# Shaping a nanobody against the ribonuclease P protein component

The target was the ribonuclease P protein component from Chloroflexota.

Target sequence: MRREQRLRHRKDFAAAYRQGRTQGNQFLVVRVRPNGTGVTRFGFVAGKIVGGAVVRNRVKRQLREAARSIPTAAGLDIVIGARKSSAAVDYRKLRQALAALIKRADAAPPGAGPSNGQEQA

Starting nanobody, numbered sequentially along the chain: QVQLQESGGGLVQAGGSLKLSCTASGLISHSHAMGWFRQIARKKREFVASIIVKFDVANYLDSVKGRFIISRDDAKNTLYLQMNSLKPEDTAVYYCAAKEDVAPYDRAEFYDYWGQGTQVTVSS

Here is the predicted structure of the unmutated complex.
């Protein structure tokens, strides 16, 4: 993942937690907000509930690779938080979970198609 | 596991102030979020304030913004709620809560640990 695509500053994570549209499933929670630029940036959060340092680093690495492989709209800050159950599933399942949330959070590129039917609350 | 105990509730006249404390048995720095909820008899617990521990982000129920201040002291392992300009509508049992998961901060069902509550009564 390119350096300019990484959310790095605490203030930008804080803004996503304060103002971001939140969508979640059993594995992940995403928080999405416009960032006023042309570049989408990703932040990754894995707390101790996910596991020890080795497990948390593995999950973050998997999510970085998943995020790189999933098309997203430009100009968003996307914070991806790992839930407890994310440690117990393989990469393919995590990527599917992330892709679903990117759609539900309206973070997919124009013309990629919205979620079928109703938005989640 | 985290055990939480509130203190600092009581009776106060409208316009007055109270400061609630919540002492934790586990490290507060290990939580994703801590918060305060309140309950008026038989109703659902209402979100009041939270702090996202890692990023130090405070969020408030709209009706308490500007009047209530959430804070923490990691050295004392204690969460605080400074309540100013109290109104009779603020009368409730106040609960401290903590969560380890990244799920939304303003929904009681996502908080894993709860105190027993402290009564706050605001007289007119």
């Amino acid at each position: 993942m390119r350096r300019e695509q990484r959310l790095r500053h605490r203030k930008d994570f804080a803004a996503a937690y304060r103002q971001g549209r939140t969508q979640g499933n059993q594995f992940l929670v995403v928080r999405v907000r416009p960032n006023g630029t042309g570049v989408t940036r990703f932040g990754f959060v894995a707390g101790k509930i996910v596991g020890g340092a080795v497990v948390r680093n593995r999950v973050k690495r998997q999510l970085r690779e998943a995020a790189r492989s999933i098309p997203t709209a430009a100009g968003l800050d996307i914070v991806i938080g790992a839930r407890k159950s994310s440690a117990a599933v393989d990469y393919r399942k995590l990527r599917q979970a992330l892709a679903a949330l990117i759609k539900r959070a309206d973070a997919a590129p124009p013309g990629a198609g919205p979620s079928n039917g109703q938005e989640q609350a | 596991q985290v055990q939480l105990q509130e203190s600092g509730g009581g009776l106060v006249q409208a316009g007055g102030s109270l400061k609630l404390s919540c002492t934790a048995s586990g490290l507060i720095s290990h939580s994703h979020a801590m918060g305060w909820f309140r309950q008026i008899a038989r109703k659902k617990r209402e979100f009041v304030a939270s702090i996202i521990v890692k990023f130090d982000v405070a969020n408030y129920l709209d009706s308490v913004k500007g009047r209530f201040i959430i804070s923490r002291d990691d050295a004392k392992n204690t969460l605080y709620l400074q309540m100013n300009s109290l109104k009779p509508e603020d009368t409730a049992v106040y609960y401290c809560a903590a969560k380890e998961d990244v799920a939304p901060y303003d929904r009681a069902e996502f908080y894993d640990y709860w105190g027993q509550g402290t009564q706050v009564t605001v007289s007119s």

All structures and binding effects described here were inferred by computation, not observed in experiments.

## CDR3 and the neighboring loops

Round 1 assessed His32Tyr with Ala103Tyr, and the binder was predicted to fall far short of the parent sequence (the best design so far, here the starting nanobody). Binder His32, in CDR1, had rested against target Tyr17, while Ala103, in CDR3, had grazed target Val29, Arg31 and Arg83. With both side chains enlarged, the complex could not be modelled reliably, and the edits were dropped.

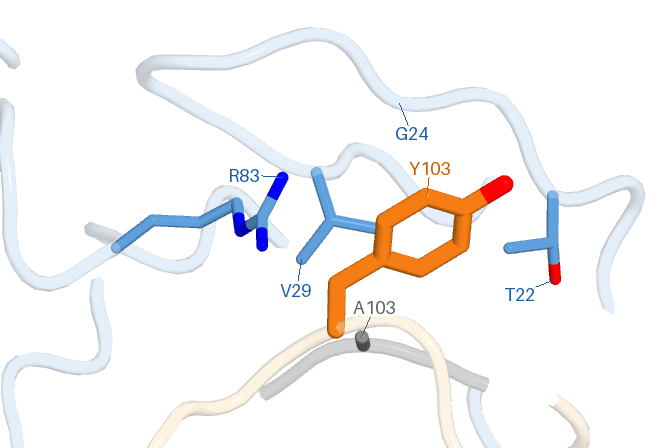
Ala103Tyr near target Thr22, Gly24, Val29 and Arg83, with the old side chain in gray, the new one in orange and target residues in blue. Only one of the repeated predictions is pictured each time, with dashes for its possible hydrogen bonds; the text goes by what most predictions agree on, which may be fewer bonds.

In round 2, Ala103Tyr was evaluated alone, and the computed call was strongly unfavorable. Again no dependable binding arrangement emerged, so this edit was sufficient to cause the loss. Alanine's sparse contacts probably did not signify room for an aromatic ring. The parent sequence was kept.

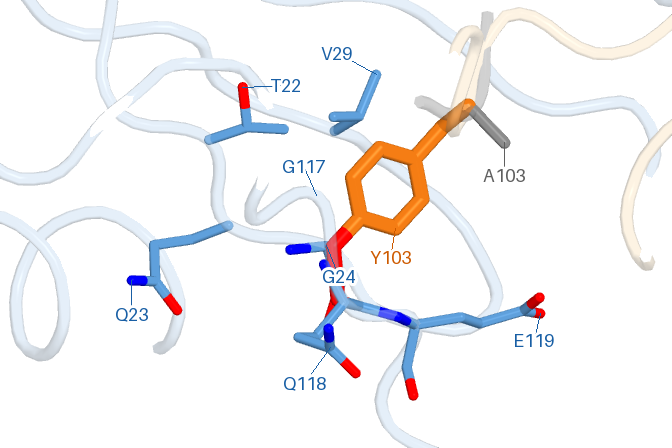
Ala103Tyr with target Thr22, Gln23, Gly24, Val29 and Glu119.

Following Lys54Gln and Asp101Ser in round 3, the binder was expected to hold the target much less tightly. The first edit removed a CDR2 charge close to the like-charged target Lys60, which in principle should help. The second removed a CDR3 carboxylate that formed a salt bridge with target Arg83. Losing that pairing was a plausible reason why the variant found no clear position, although it was not tested separately. Both edits were discarded.

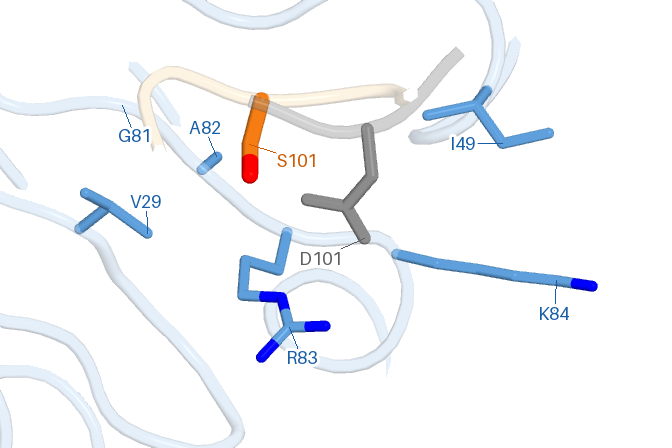
Asp101Ser with target Ile49, Ala82, Arg83 and Lys84.

Round 4 assessed Pro104Phe, and the modelled binder outperformed the parent sequence. Proline at this CDR3 position had only brushed target Arg31, whereas phenylalanine lay against target Thr22 on a strand. The broad ring likely covered surface that proline could not reach, outweighing a lost contact between binder Val102 and target Val29. The variant became the parent sequence.

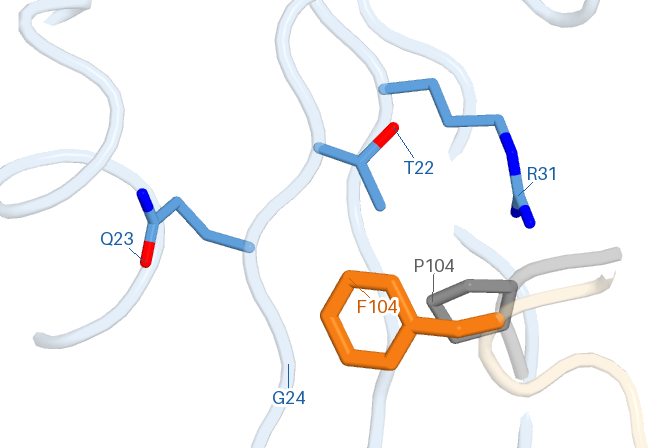
Pro104Phe with target Thr22, Gln23, Gly24 and Arg31.

In round 5, the CDR3 edits Tyr105Phe and Phe110Leu were evaluated together, with a favorable prediction. Binder residue 105 lost its hydroxyl but kept the same slight contact with target Tyr17 and Arg31. Leu110 made less contact with target Arg83 than phenylalanine had. These contacts did not explain the gain, and neither edit could be credited alone. Both were carried forward.

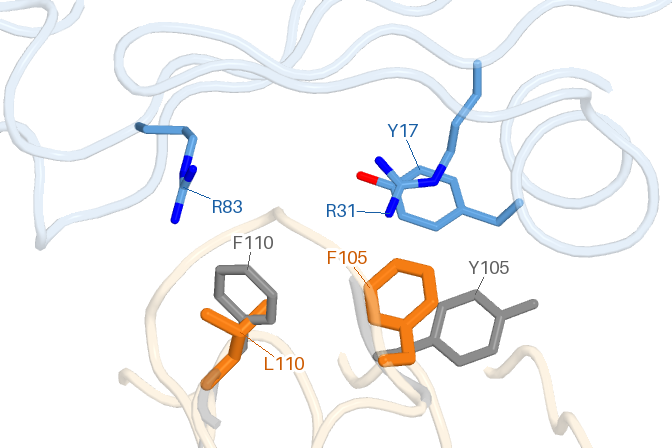
Tyr105Phe and Phe110Leu with target Tyr17, Arg31 and Arg83.

## Contacts around target Arg83 and Tyr17

Following Lys54Tyr and Asp101Trp in round 6, predicted binding was far weaker, and the complex had no trustworthy geometry. In the parent sequence, binder Lys54 hydrogen-bonded to target Arg10 through its backbone, an interaction that does not in itself require lysine. Tryptophan at 101, however, could not replace aspartate's salt bridge to target Arg83. As in round 3, that charge was the natural suspect, but position 54 had also changed. Neither edit was kept.

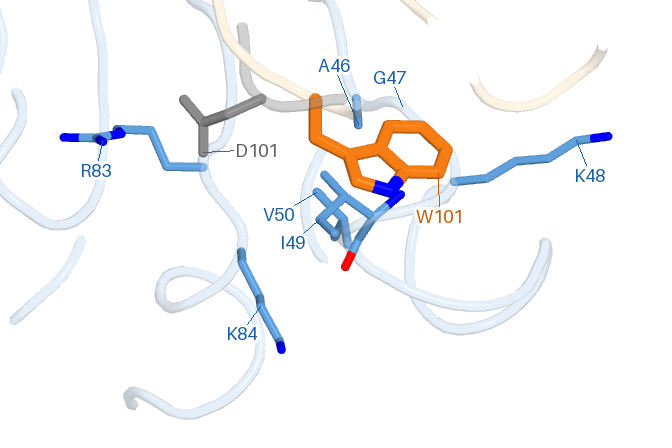
Asp101Trp, laid onto the earlier design's pose, with target Lys48, Ile49, Arg83 and Lys84.

Round 7 assessed His32Tyr alone, and the binder was predicted to underperform the parent sequence by a wide margin. Tyrosine preserved histidine's contact with target Tyr17, added a hydrogen bond to it and reached target Val45. Binder Phe104 also met target Glu119. The contacts did not account for the loss, a reminder that an interface with more interactions need not be a better one. His32 was retained.

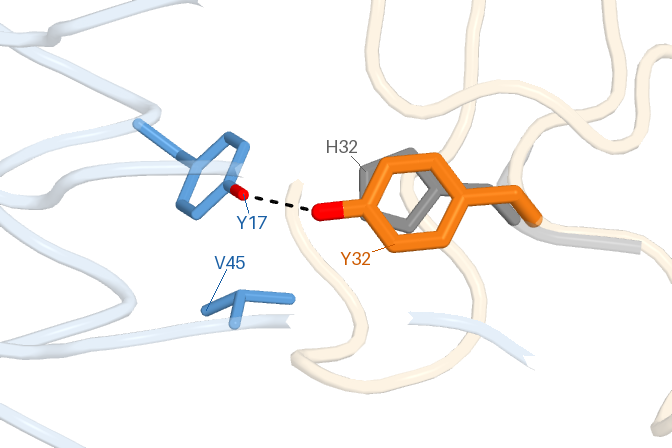
His32Tyr with target Tyr17 and Val45.

In round 8, Val102Phe was evaluated with the reversion Phe105Tyr, and the computed call was strongly unfavorable. Binder Val102 had sat against target Gly81 and Ala82, with a backbone hydrogen bond to target Arg31, while Phe105 had only skimmed target Tyr17 and Arg31. The variant could not be placed with confidence. Because earlier designs had accommodated Tyr105, crowding by the ring at 102 was the likelier cause. The parent sequence stood.

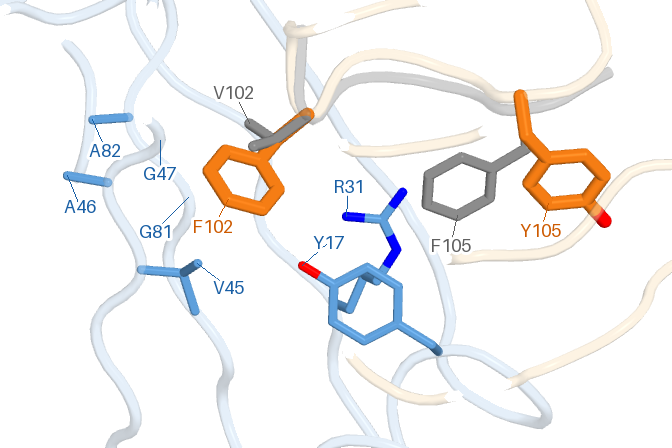
Val102Phe and Phe105Tyr with target Tyr17, Arg31, Val45, Gly81 and Ala82.

Following His32Phe and Phe55Asn in round 9, the binder was expected to bind much less tightly, and its placement became uncertain. Binder Phe55, in CDR2, had nestled among target Phe13, Ala14 and Tyr17 on a helix and Val45 on a strand. Small, polar asparagine was a poor chemical match for that largely hydrophobic patch. Replacing His32 beside target Tyr17 may have been just as damaging, given round 7. Both edits were set aside.

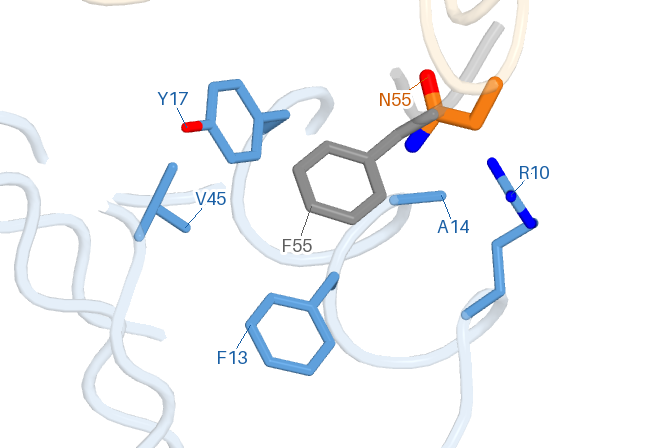
Phe55Asn, laid onto the earlier design's pose, with target Phe13, Ala14, Tyr17 and Val45.

Round 10 assessed His32Leu with Phe55Tyr, and the modelled binder fell far below the parent sequence. Tyrosine kept a ring at 55 for the patch around target Phe13, while leucine removed the polar ring that had met target Tyr17. No reliable complex resulted, and the pair was dropped. Tyrosine, phenylalanine and leucine at 32 had now all appeared in much poorer designs, suggesting a preference for histidine's compact, polar shape.

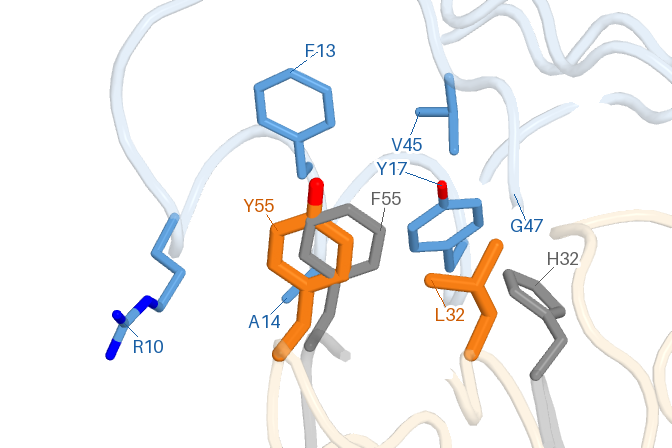
Phe55Tyr and His32Leu with target Arg10, Phe13, Ala14, Tyr17 and Val45.

## CDR3 against the target's strands

In round 11, Phe104Arg and Phe105Ile were evaluated, and the prediction was strongly unfavorable. In the parent sequence, Phe104 lay along target Thr22, Gln23 and Gly24, and Phe105 lightly touched target Tyr17 and Arg31. Neither replacement made a lasting contact, and binder Ala103 lost its contact with target Arg83. Removing both rings apparently loosened this stretch of the loop, so the parent sequence was retained.

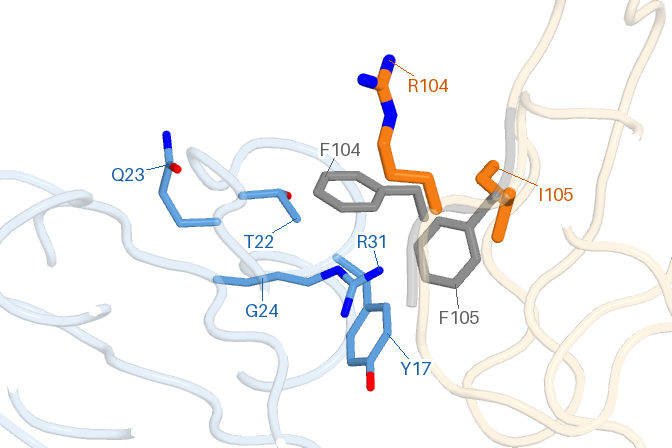
Phe104Arg and Phe105Ile with target Tyr17, Thr22, Gln23, Gly24 and Arg31.

Following Phe104Glu in round 12, the binder was predicted to bind less tightly. Glutamate still touched target Thr22 but no longer covered Gln23 and Gly24. Binder Ala103 again parted from target Arg83, and binder Lys54 came close to the like-charged target Lys60. Although the target was rich in basic residues, the new carboxylate formed no salt bridge, and this site seemed to reward a flat, nonpolar surface instead. Phe104 stayed.

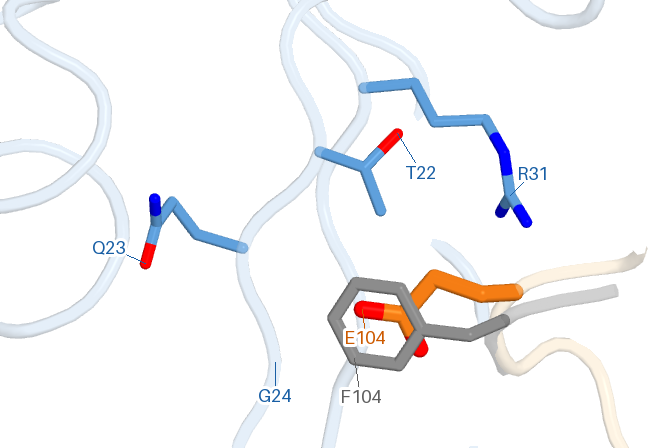
Phe104Glu with target Thr22, Gln23, Gly24 and Arg31.

Round 13 assessed Val102Trp, which was computed to perform far worse than the parent sequence and was rejected. Valine had fitted against target Gly81 and Ala82 while its backbone bonded to target Arg31, but tryptophan yielded no convincing complex. A backbone hydrogen bond requires the two chains to approach closely, and a bulky side chain probably prevented this. The single edit supported the interpretation of round 8.

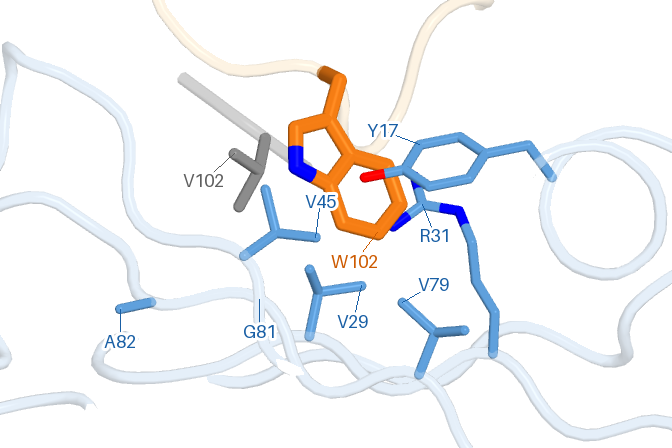
Val102Trp, laid onto the earlier design's pose, with target Val29, Arg31, Gly81 and Ala82.

## The helical face and the adjoining surface

In round 14, Ser31Ile and Ile52Val were evaluated, and the computed call was favorable. Binder residue 31, in CDR1, had no persistent target contact before or after. Val52, in CDR2, kept isoleucine's contact with target Tyr17 despite being one carbon smaller. Elsewhere, binder Ala103 settled against target Val29. A subtle reseating of the loops might have produced the gain, but the contacts did not show which edit mattered. Both entered the parent sequence.

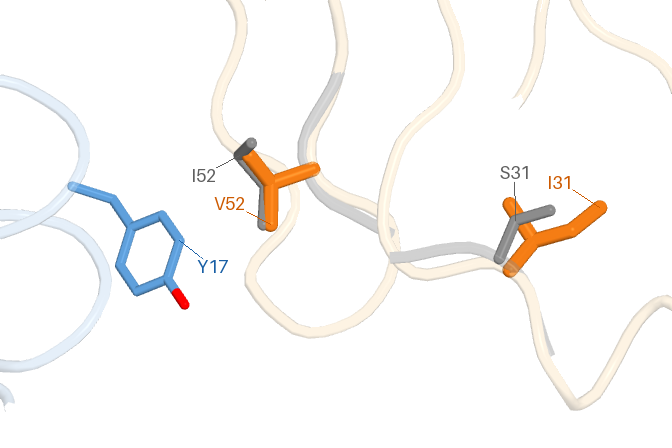
Ile52Val and Ser31Ile with target Tyr17.

Following Val57Trp and Phe105Leu in round 15, expected binding was much weaker, with no well-defined complex. Binder Val57, in CDR2, had lain against target Ala14, Tyr17 and Arg18, and Phe105 by now sat firmly against target Tyr17 and Arg31. Tryptophan may have crowded the helix, or leucine may have been a poor substitute for a ring beside those flat side chains. The two effects could not be separated, and neither edit was kept.

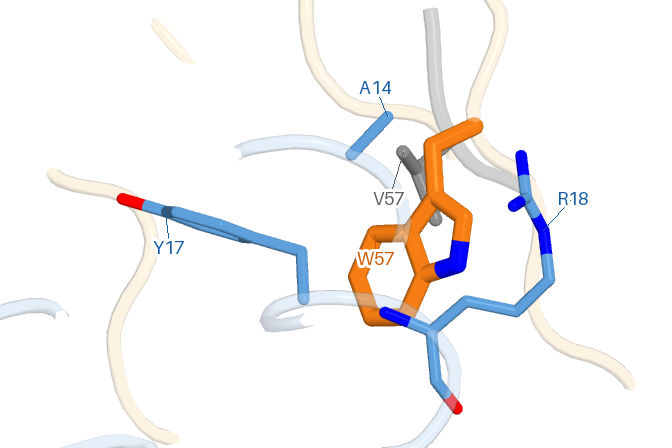
Val57Trp, laid onto the earlier design's pose, with target Ala14, Tyr17 and Arg18.

Round 16 assessed Phe104Leu with the reversion Leu110Phe, and the binder was predicted to underperform the parent sequence. Phe104 had spanned target Thr22, Gly24 and Glu119, whereas leucine reached only Thr22. Position 110 exchanged contact with target Ala121 for a glancing one with Arg83, and binder Ala103 lost both target Val29 and Arg83. The result suggested that hydrophobicity alone was insufficient at 104, although the other edit may have contributed. The parent sequence was unchanged.

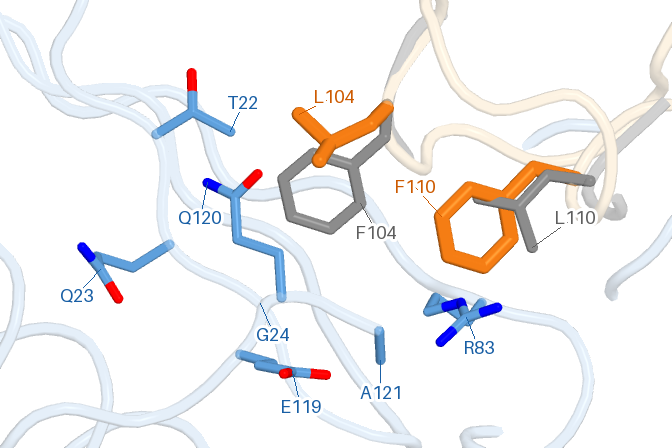
Phe104Leu and Leu110Phe with target Thr22, Gly24, Arg83, Glu119 and Ala121.

In round 17, Ala103Trp and Arg107Tyr were evaluated, and the prediction was strongly unfavorable. The binder adopted a different pose. Where Ala103 had touched target Val29 and Arg83, tryptophan lay among target Leu7, Phe13, Tyr17, Arg31, Val45 and Val79. Tyr107 met target Val29, giving up the salt bridge that this CDR3 arginine had made with target Glu119. As in round 2, a large ring at 103 seemed incompatible with the original fit, and the edits were discarded.

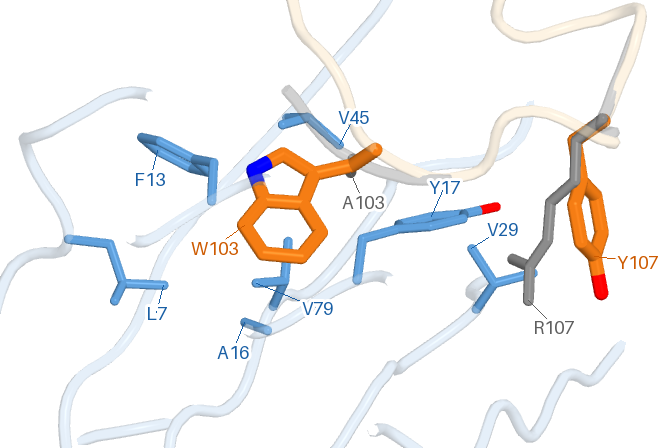
Ala103Trp and Arg107Tyr, with the old binder laid onto the new pose, beside target Leu7, Phe13, Tyr17, Val29, Val45 and Val79.

Following Phe55Tyr and Val57Ala in round 18, the binder was expected to bind about as tightly as the parent sequence, which was retained. Tyr55 kept target Phe13, Ala14 and Tyr17 but traded Val45 for Arg10, while Ala57 kept target Ala14 and Tyr17 but lost Arg18. Binder Asp56 gained a salt bridge to target Arg10, and binder His32 lost a hydrogen bond to target Tyr17. These changes apparently balanced. The tolerance of Tyr55 here pointed toward His32Leu as the larger problem in round 10.

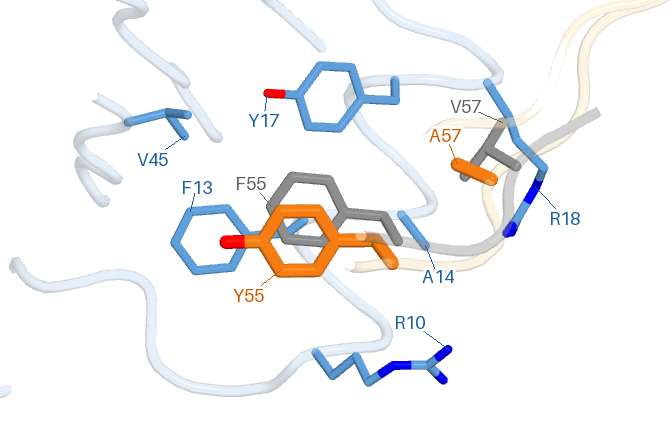
Phe55Tyr and Val57Ala with target Arg10, Phe13, Ala14, Tyr17, Arg18 and Val45.

## What the target wanted from a binder

The best design came from round 14 and carried Ser31Ile, Ile52Val, Pro104Phe, Tyr105Phe and Phe110Leu. It was predicted to bind far better than the starting nanobody, with a confidently modelled interface.

Final sequence: QVQLQESGGGLVQAGGSLKLSCTASGLISHIHAMGWFRQIARKKREFVASIVVKFDVANYLDSVKGRFIISRDDAKNTLYLQMNSLKPEDTAVYYCAAKEDVAFFDRAELYDYWGQGTQVTVSS

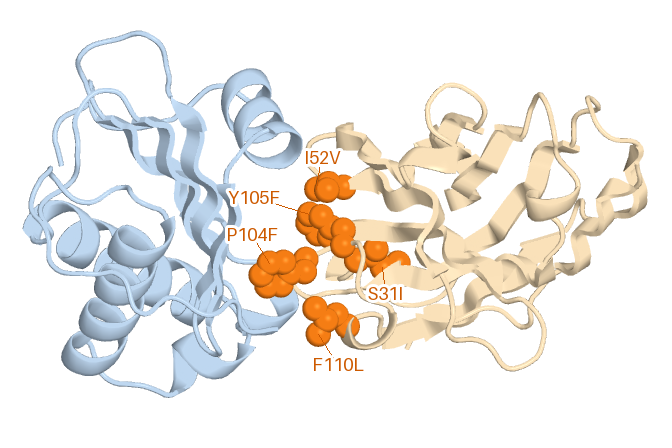
The final complex, with the target in pale blue, the binder in pale orange and side chains that differ from the start as orange spheres.

On the target's helical face, the predictions favored surrounding Tyr17 with binder His32, compact aliphatic residues at 52 and 57, and aromatic rings at 55 and 105. Phenylalanine at 55 also covered target Phe13, Ala14 and Val45, and tyrosine was tolerated there alongside Ala57.

Along the strands, they favored small side chains at binder positions 102 and 103, close to target Val29, Arg31 and Gly81, followed by phenylalanine at 104 over target Thr22 and Gly24. That ring was the only improvement traced to a single edit. The best design also paired binder Asp101 with target Arg83 and binder Arg107 with target Glu119, although neither salt bridge was tested in isolation. Binder Ser29, His30 and Glu100 met target Lys48 and Ile49 but were never varied.

The predictions argued against large rings at 102 or 103, against replacing His32, and against charged or smaller side chains at 104. Less firmly, because those edits came in pairs, they discouraged removing the ring at 55 or 105, enlarging 57, or giving up either salt bridge.